Mutating a nanobody against an alphaproteobacterial peptidase S26 domain-containing protein

Our target was a peptidase S26 domain-containing protein from Alphaproteobacteria, with this sequence: MSDPVVIPLSAVASQTVLVPLSSQSIQLDIAQLATGLFMNITLNGTLVMAGVLCQDRTWIVRKSYFGLPGDLVFVDTMGTDDPDYSGLGKRYLLYYQEGQNV

Our starting nanobody was: DVQLVESGGGLVQAGGSLRLSCAASGFTFRYLVMYWGRQAPGKGREWVSGINYNGSEKYYADSVKGRFTISRDNAKNTLYLQMNNLKPEDTALYYCARYESITSYDFYWGQGTQVTVSS

A model of the two together, with the target as the first chain:
Amino acid sequence: MSDPVVIPLSAVASQTVLVPLSSQSIQLDIAQLATGLFMNITLNGTLVMAGVLCQDRTWIVRKSYFGLPGDLVFVDTMGTDDPDYSGLGKRYLLYYQEGQNV
Amino acid sequence: DVQLVESGGGLVQAGGSLRLSCAASGFTFRYLVMYWGRQAPGKGREWVSGINYNGSEKYYADSVKGRFTISRDNAKNTLYLQMNNLKPEDTALYYCARYESITSYDFYWGQGTQVTVSS
Repeated sequence: MSDPVVIPLSAVASQTVLVPLSSQSIQLDIAQLATGLFMNITLNGTLVMAGVLCQDRTWIVRKSYFGLPGDLVFVDTMGTDDPDYSGLGKRYLLYYQEGQNV
Repeated sequence: DVQLVESGGGLVQAGGSLRLSCAASGFTFRYLVMYWGRQAPGKGREWVSGINYNGSEKYYADSVKGRFTISRDNAKNTLYLQMNNLKPEDTALYYCARYESITSYDFYWGQGTQVTVSS
């Protein structure tokens, strides 16, 4: 059983986060659009997912064959709302859970 | 195993103060949002306060705002609730809590510590 890890984010409309997860180089591009918060995931320099709508308590990757032995999820710490940029790193937390989707 | 062990409860006169502690073990405390809840005799459990993983955001129920202060010490894996200006209606069994998992809507509760406020 692995413990989840919080990925610190800034409360801004657009950001790029470089973070090592499970000994791999992960780039997250996170952007607020009119229809929601969206994420692109680059794994070891290769874009593997693009335009993923971020939703509360909804796993983002959901498939281990991309080479990431875990998954990402946003959590609304005050309710069940989908994340928006103004609450990133505060009300809306991004977690990585090693072992999810394996 | 996940364990949440509350302490610091007791009998106190109205207007008095108590400081509750919650010792956490079996998980990475510094990554999780923590909560206090309470259950008065014959009533359902109610949310009291919450604090995000690093302590930068603190939340309170209207009934305790201005009187209670939540805090955490991530180096000691301990959650605190400072309760000031206590009232008889604050009499309850107080629990610390976390979500059962990061995607769950259900709480994992400790065993609780009794707070009794006499007039």

All the structures and binding outcomes that follow were computed, and none was measured.

The first mutant was Y59G, in the binder's CDR2, and its predicted strength of binding shrank. Tyr59 had rested against the target's Met78, whereas glycine, with no side chain, hardly reached it. Losing that hydrophobic cover probably contributed, and the starting design remained the baseline.

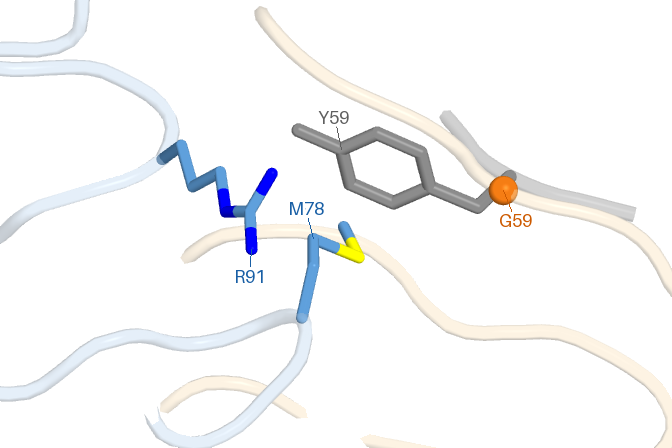
Y59G beside target Met78 and Arg91, with the old side chain in gray, the new one in orange and target residues in blue. Only one of the repeated predictions is pictured each time, with dashes for its possible hydrogen bonds; the text follows the consensus of the predictions, so the two can differ.

For E57I, also in CDR2, modelled binding seemed weaker than for the baseline. Both side chains lay against the target's Lys90, and the binder even gained hydrogen bonds, from Tyr99 to target Arg57 and from Tyr105 to target Asp56. A negatively charged glutamate may simply have been a better neighbour for lysine.

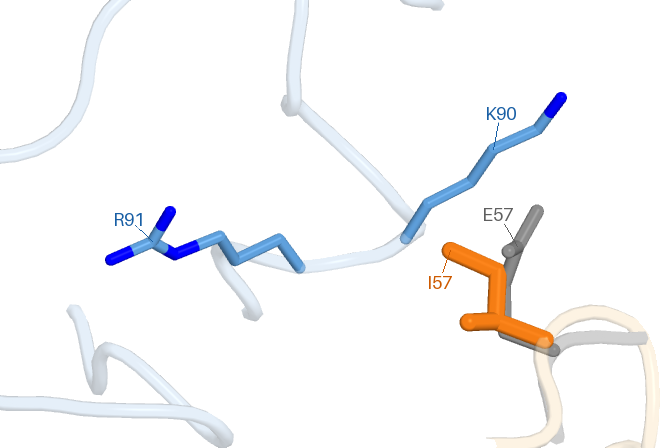
E57I with target Lys90 and Arg91.

F27P, in CDR1, left the binder's predicted hold looser than the baseline's. Phe27 had only brushed the target's Asp3, and proline made no lasting contact. Next door, the binder's Thr28 lost its hydrogen bonding and packing with Asp3, which suggested that proline had reshaped the loop. New contacts, from binder Tyr31 to target Asp3 and Pro4 and from binder Trp47 to target Met78, apparently did not compensate.

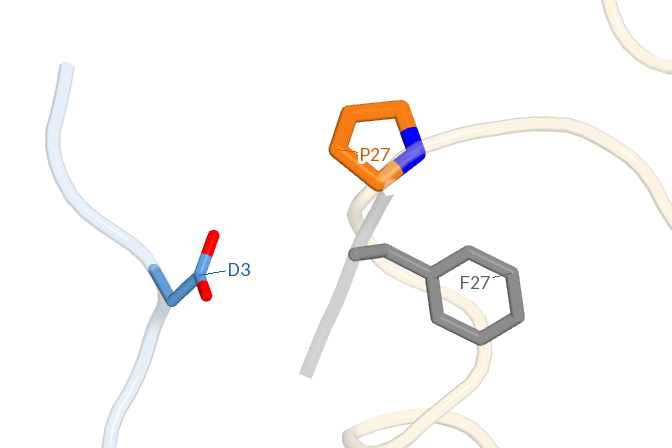
F27P with target Asp3.

With Y53V, in CDR2, what we got was a decline in computed binding. Tyr53 had touched both Val6 and Leu93 of the target, and valine kept only Leu93. The shorter reach may have been part of the cost, though the tyrosine's hydroxyl was gone too.

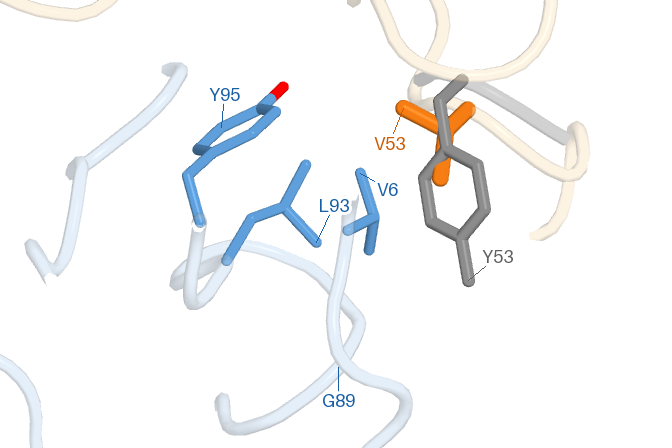
Y53V among target Val6, Gly89, Leu93 and Tyr95.

For Y31Q, in CDR1, the predicted strength of binding grew greatly. Tyr31 had leaned on the target's Val5 and Val6 while its backbone hydrogen-bonded to target Tyr95. Glutamine kept the Val5 and Tyr95 contacts, but traded the packing against Val6 for a hydrogen bond to that residue's backbone. Even a hydrophobic stretch has polar backbone groups, and a flexible amide seemed well suited to reach one. The binder's Leu32 also settled against target Tyr95, and its framework Trp47 against target Met78. This mutant became the baseline.

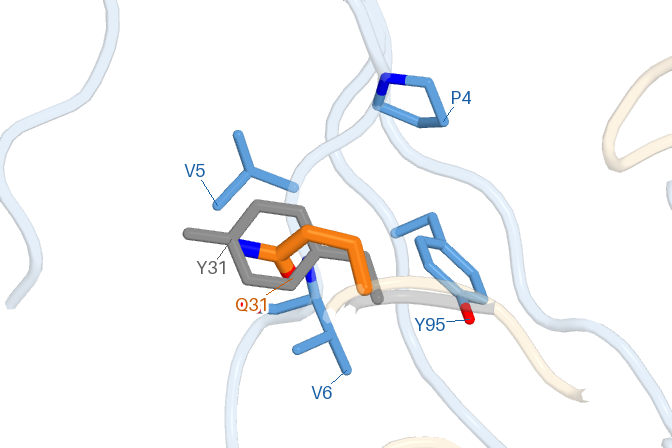
Y31Q alongside target Pro4, Val5, Val6 and Tyr95.

Modelled binding for Y59I seemed weaker than for this new baseline. Isoleucine still met the target's Met78, as tyrosine had, but the binder's Trp47 no longer did. Perhaps the broad ring helped arrange the packing around that methionine.

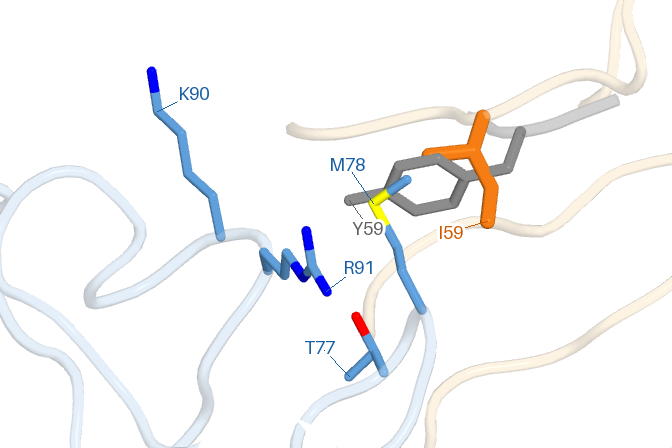
Y59I near target Thr77, Met78, Lys90 and Arg91.

I102Y, in CDR3, left the expected hold far looser. Ile102 had nestled among the target's Pro4, Trp59, Val73 and Tyr95, and tyrosine exchanged Trp59 for Val75. The binder gained contacts from Tyr59 to target Thr77 and from Tyr99 to target Arg57 and Val75, but its Thr103 came off Val73 and its Trp47 off Met78. The larger, more polar side chain probably crowded this hydrophobic patch.

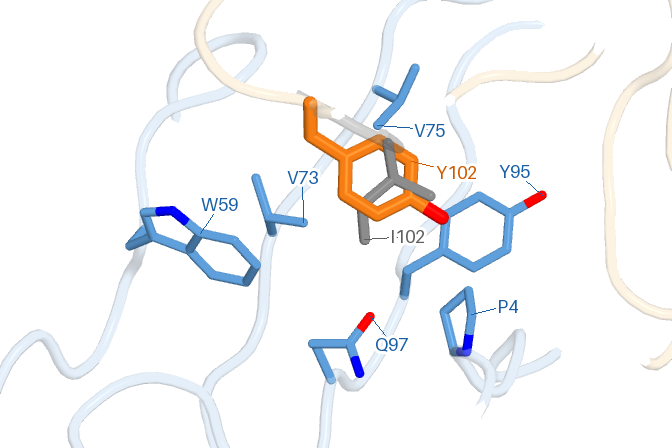
I102Y among target Pro4, Trp59, Val73, Val75 and Tyr95.

Introducing Y53F brought a steep decline in predicted binding. Phenylalanine lacks only the hydroxyl, and it kept the packing against target Val6 and Leu93, so the contacts did not explain the drop. Since valine had also fared worse, the hydroxyl may have mattered, although no hydrogen bond from it to the target appeared.

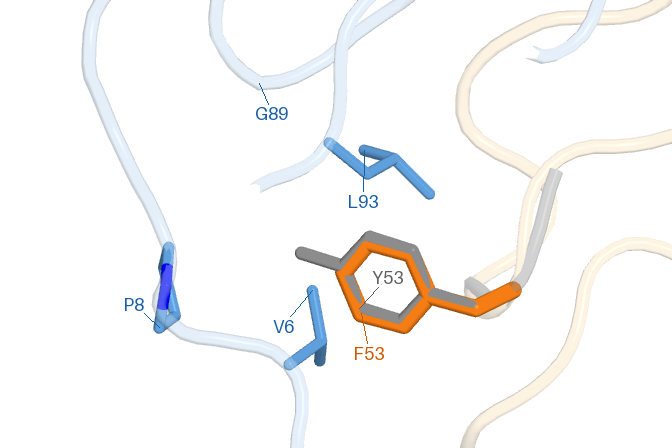
Y53F with target Val6, Pro8, Gly89 and Leu93.

For I102V, the computed strength of binding persisted at about the same level. Valine, one carbon smaller, still reached the target's Pro4, Trp59, Val73 and Tyr95, and the binder's Asn52 gained a hydrogen bond to the backbone of target Gly89. The patch seemed to tolerate a smaller aliphatic residue, but the baseline kept isoleucine.

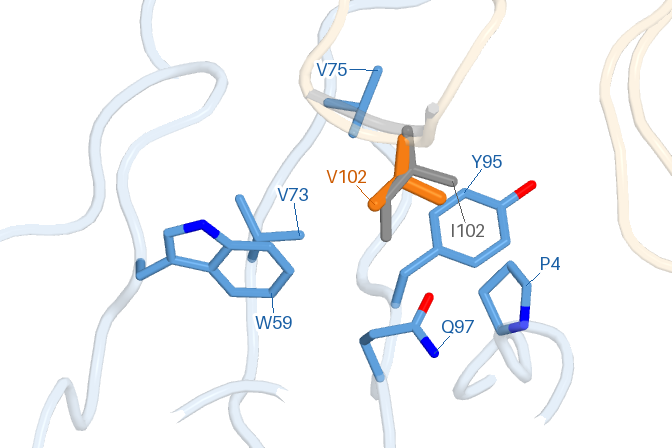
I102V among target Pro4, Trp59, Val73 and Tyr95.

Y53V came up again, now with Gln31 in place, and predicted binding seemed weaker than for the baseline. Valine again held target Leu93 and lost Val6, and this time the binder's Leu32 also parted from target Tyr95. The contacts left open why valine cost less than phenylalanine.

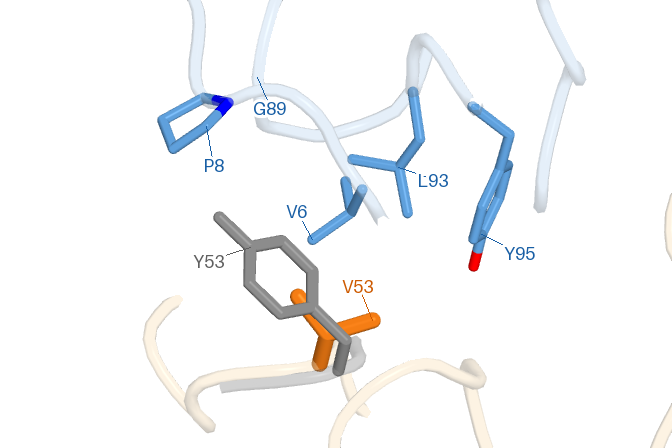
Y53V near target Val6, Pro8, Leu93 and Tyr95.

V33P, in CDR1, left the modelled hold tighter. Proline sat against the target's Thr77 just as valine had, and the binder's Tyr99 gained a hydrogen bond to target Arg57. That bond had also appeared in mutants that fared worse, so it was unlikely to be the whole reason. Proline's compact ring may have steadied the backbone while still fitting beside Thr77. The baseline now carried Y31Q+V33P.

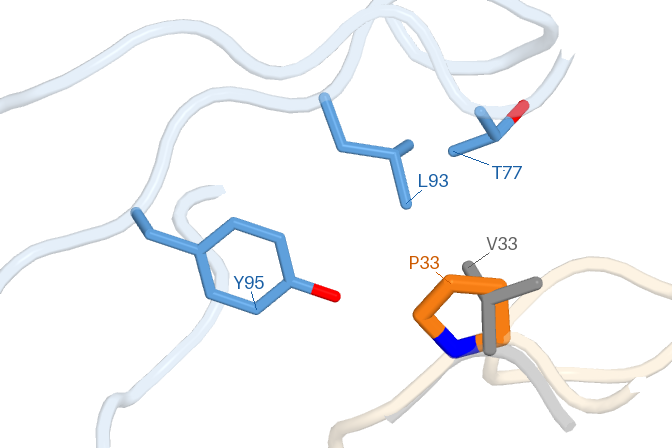
V33P with target Thr77, Leu93 and Tyr95.

When I102Y was introduced on this baseline, we got a large decline in predicted binding. Tyrosine kept isoleucine's contacts with target Pro4, Val73 and Tyr95, and added packing and a hydrogen bond with Gln97. The binder's Tyr105 gained a hydrogen bond to target Asp56, while its Thr103 lost touch with target Arg57. On both occasions tyrosine had disturbed Thr103, which suggested that its bulk cost more than the added contacts repaid.

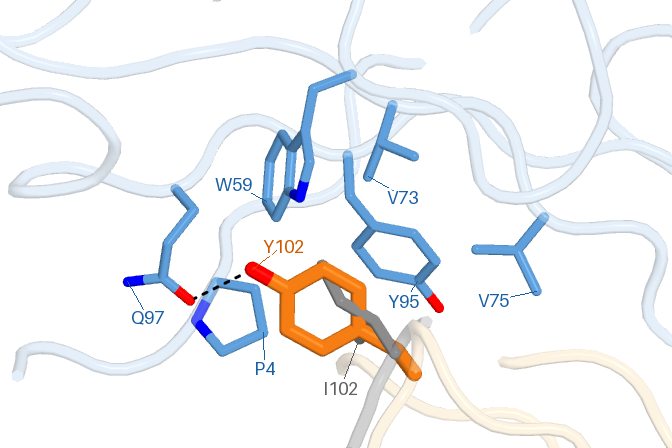
I102Y beside target Pro4, Val73, Tyr95 and Gln97.

For P33L, the expected strength of binding shrank sharply. Leucine still touched target Thr77, but the binder's Leu32 lost target Tyr95 and its Trp47 lost target Met78. A site that accommodated valine and proline probably had too little room for the longer side chain.

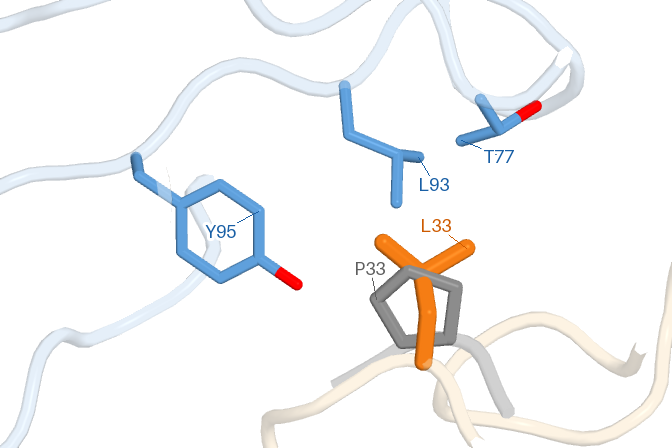
P33L with target Thr77, Leu93 and Tyr95.

Computed binding for I102L seemed about level with the baseline. Leucine kept target Pro4, Val73 and Tyr95 and added Val75. The binder's Tyr59 gained a hydrogen bond to target Thr77, while its Thr103 slipped off Val73, so that loss alone could hardly explain the earlier tyrosine result. Modest size and aliphatic character seemed to matter more than exact shape. Ile102 stayed.

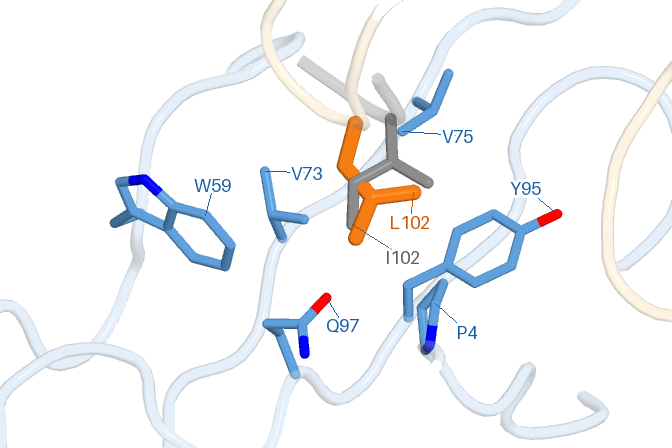
I102L among target Pro4, Val73, Val75 and Tyr95.

N52Y, in CDR2, left the predicted hold much looser. Asn52 had only grazed the target's Gly89 and Lys90, whereas tyrosine pressed against Lys90 and Arg91 and hydrogen-bonded to their backbones. However, the binder's Glu57 lost Lys90 and its Trp47 lost Met78. The ring may have won its contacts by displacing more useful ones.

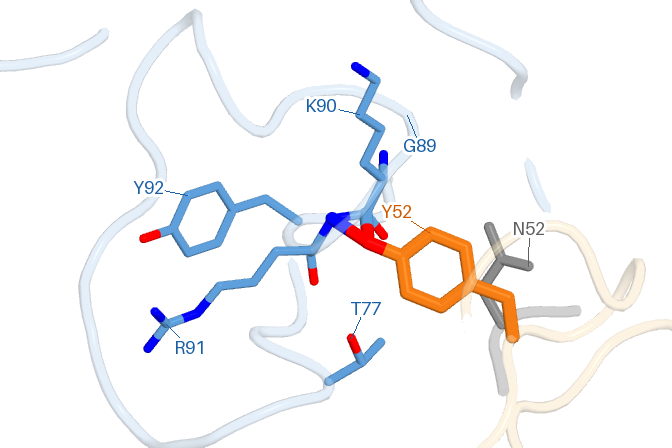
N52Y near target Gly89, Lys90, Arg91 and Tyr92.

With Y59L, what we got was a decline in modelled binding. Like isoleucine, leucine kept the contact with target Met78 while the binder's Trp47 lost it. An aliphatic side chain apparently could not stand in for this tyrosine, and the baseline was unchanged.

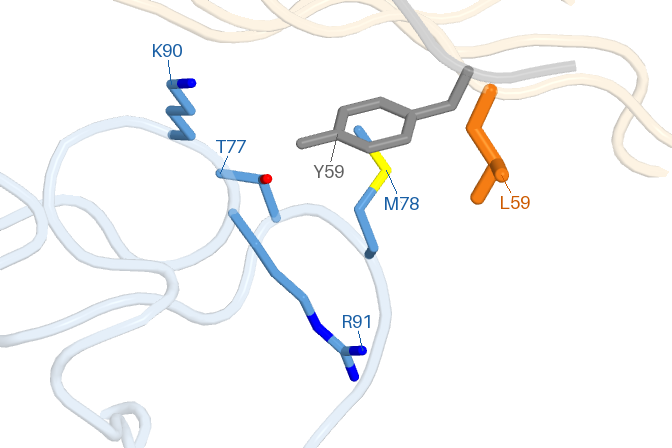
Y59L near target Thr77, Met78, Lys90 and Arg91.

The best design was therefore Y31Q+V33P, predicted to bind far better than the start, with a confidently modelled interface. Its sequence was: DVQLVESGGGLVQAGGSLRLSCAASGFTFRQLPMYWGRQAPGKGREWVSGINYNGSEKYYADSVKGRFTISRDNAKNTLYLQMNNLKPEDTALYYCARYESITSYDFYWGQGTQVTVSS

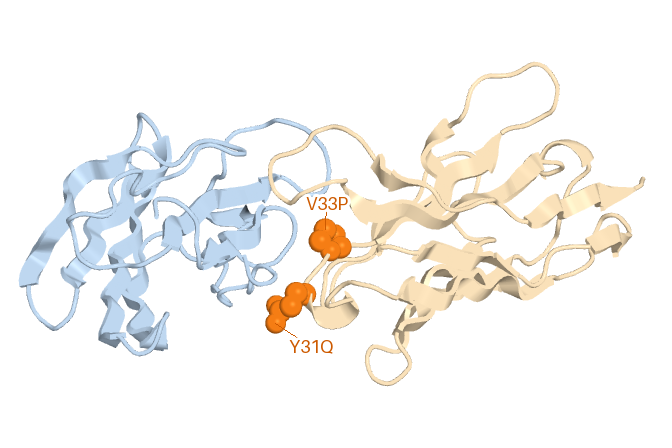
The whole final complex, with the target in pale blue, the binder in pale orange and the Y31Q+V33P side chains as orange spheres.

So what did this target want from a binder? In CDR1, the predictions favored glutamine at 31, hydrogen-bonding to the backbone of target Val6, and a compact residue at 33, preferably proline, against target Thr77. Around them, the binder's Thr28 held target Asp3, its Leu32 met target Tyr95, and its Tyr35 bonded to the backbone of Thr77.

In CDR2, they favored tyrosine at 53 across target Val6 and Leu93, glutamate at 57 beside target Lys90, and tyrosine at 59, sharing target Met78 with the framework's Trp47. In CDR3, position 102 suited isoleucine, valine or leucine against target Pro4, Val73 and Tyr95. The binder's Tyr99, Thr103, Ser104 and Tyr105 gathered around target Arg57, though they were never mutated.

The predictions went against proline at 27, leucine at 33, tyrosine at 52 or 102, and every replacement tried at 53, 57 and 59. They also cautioned against adding bulk for the sake of new contacts, which repeatedly came at a neighbour's expense.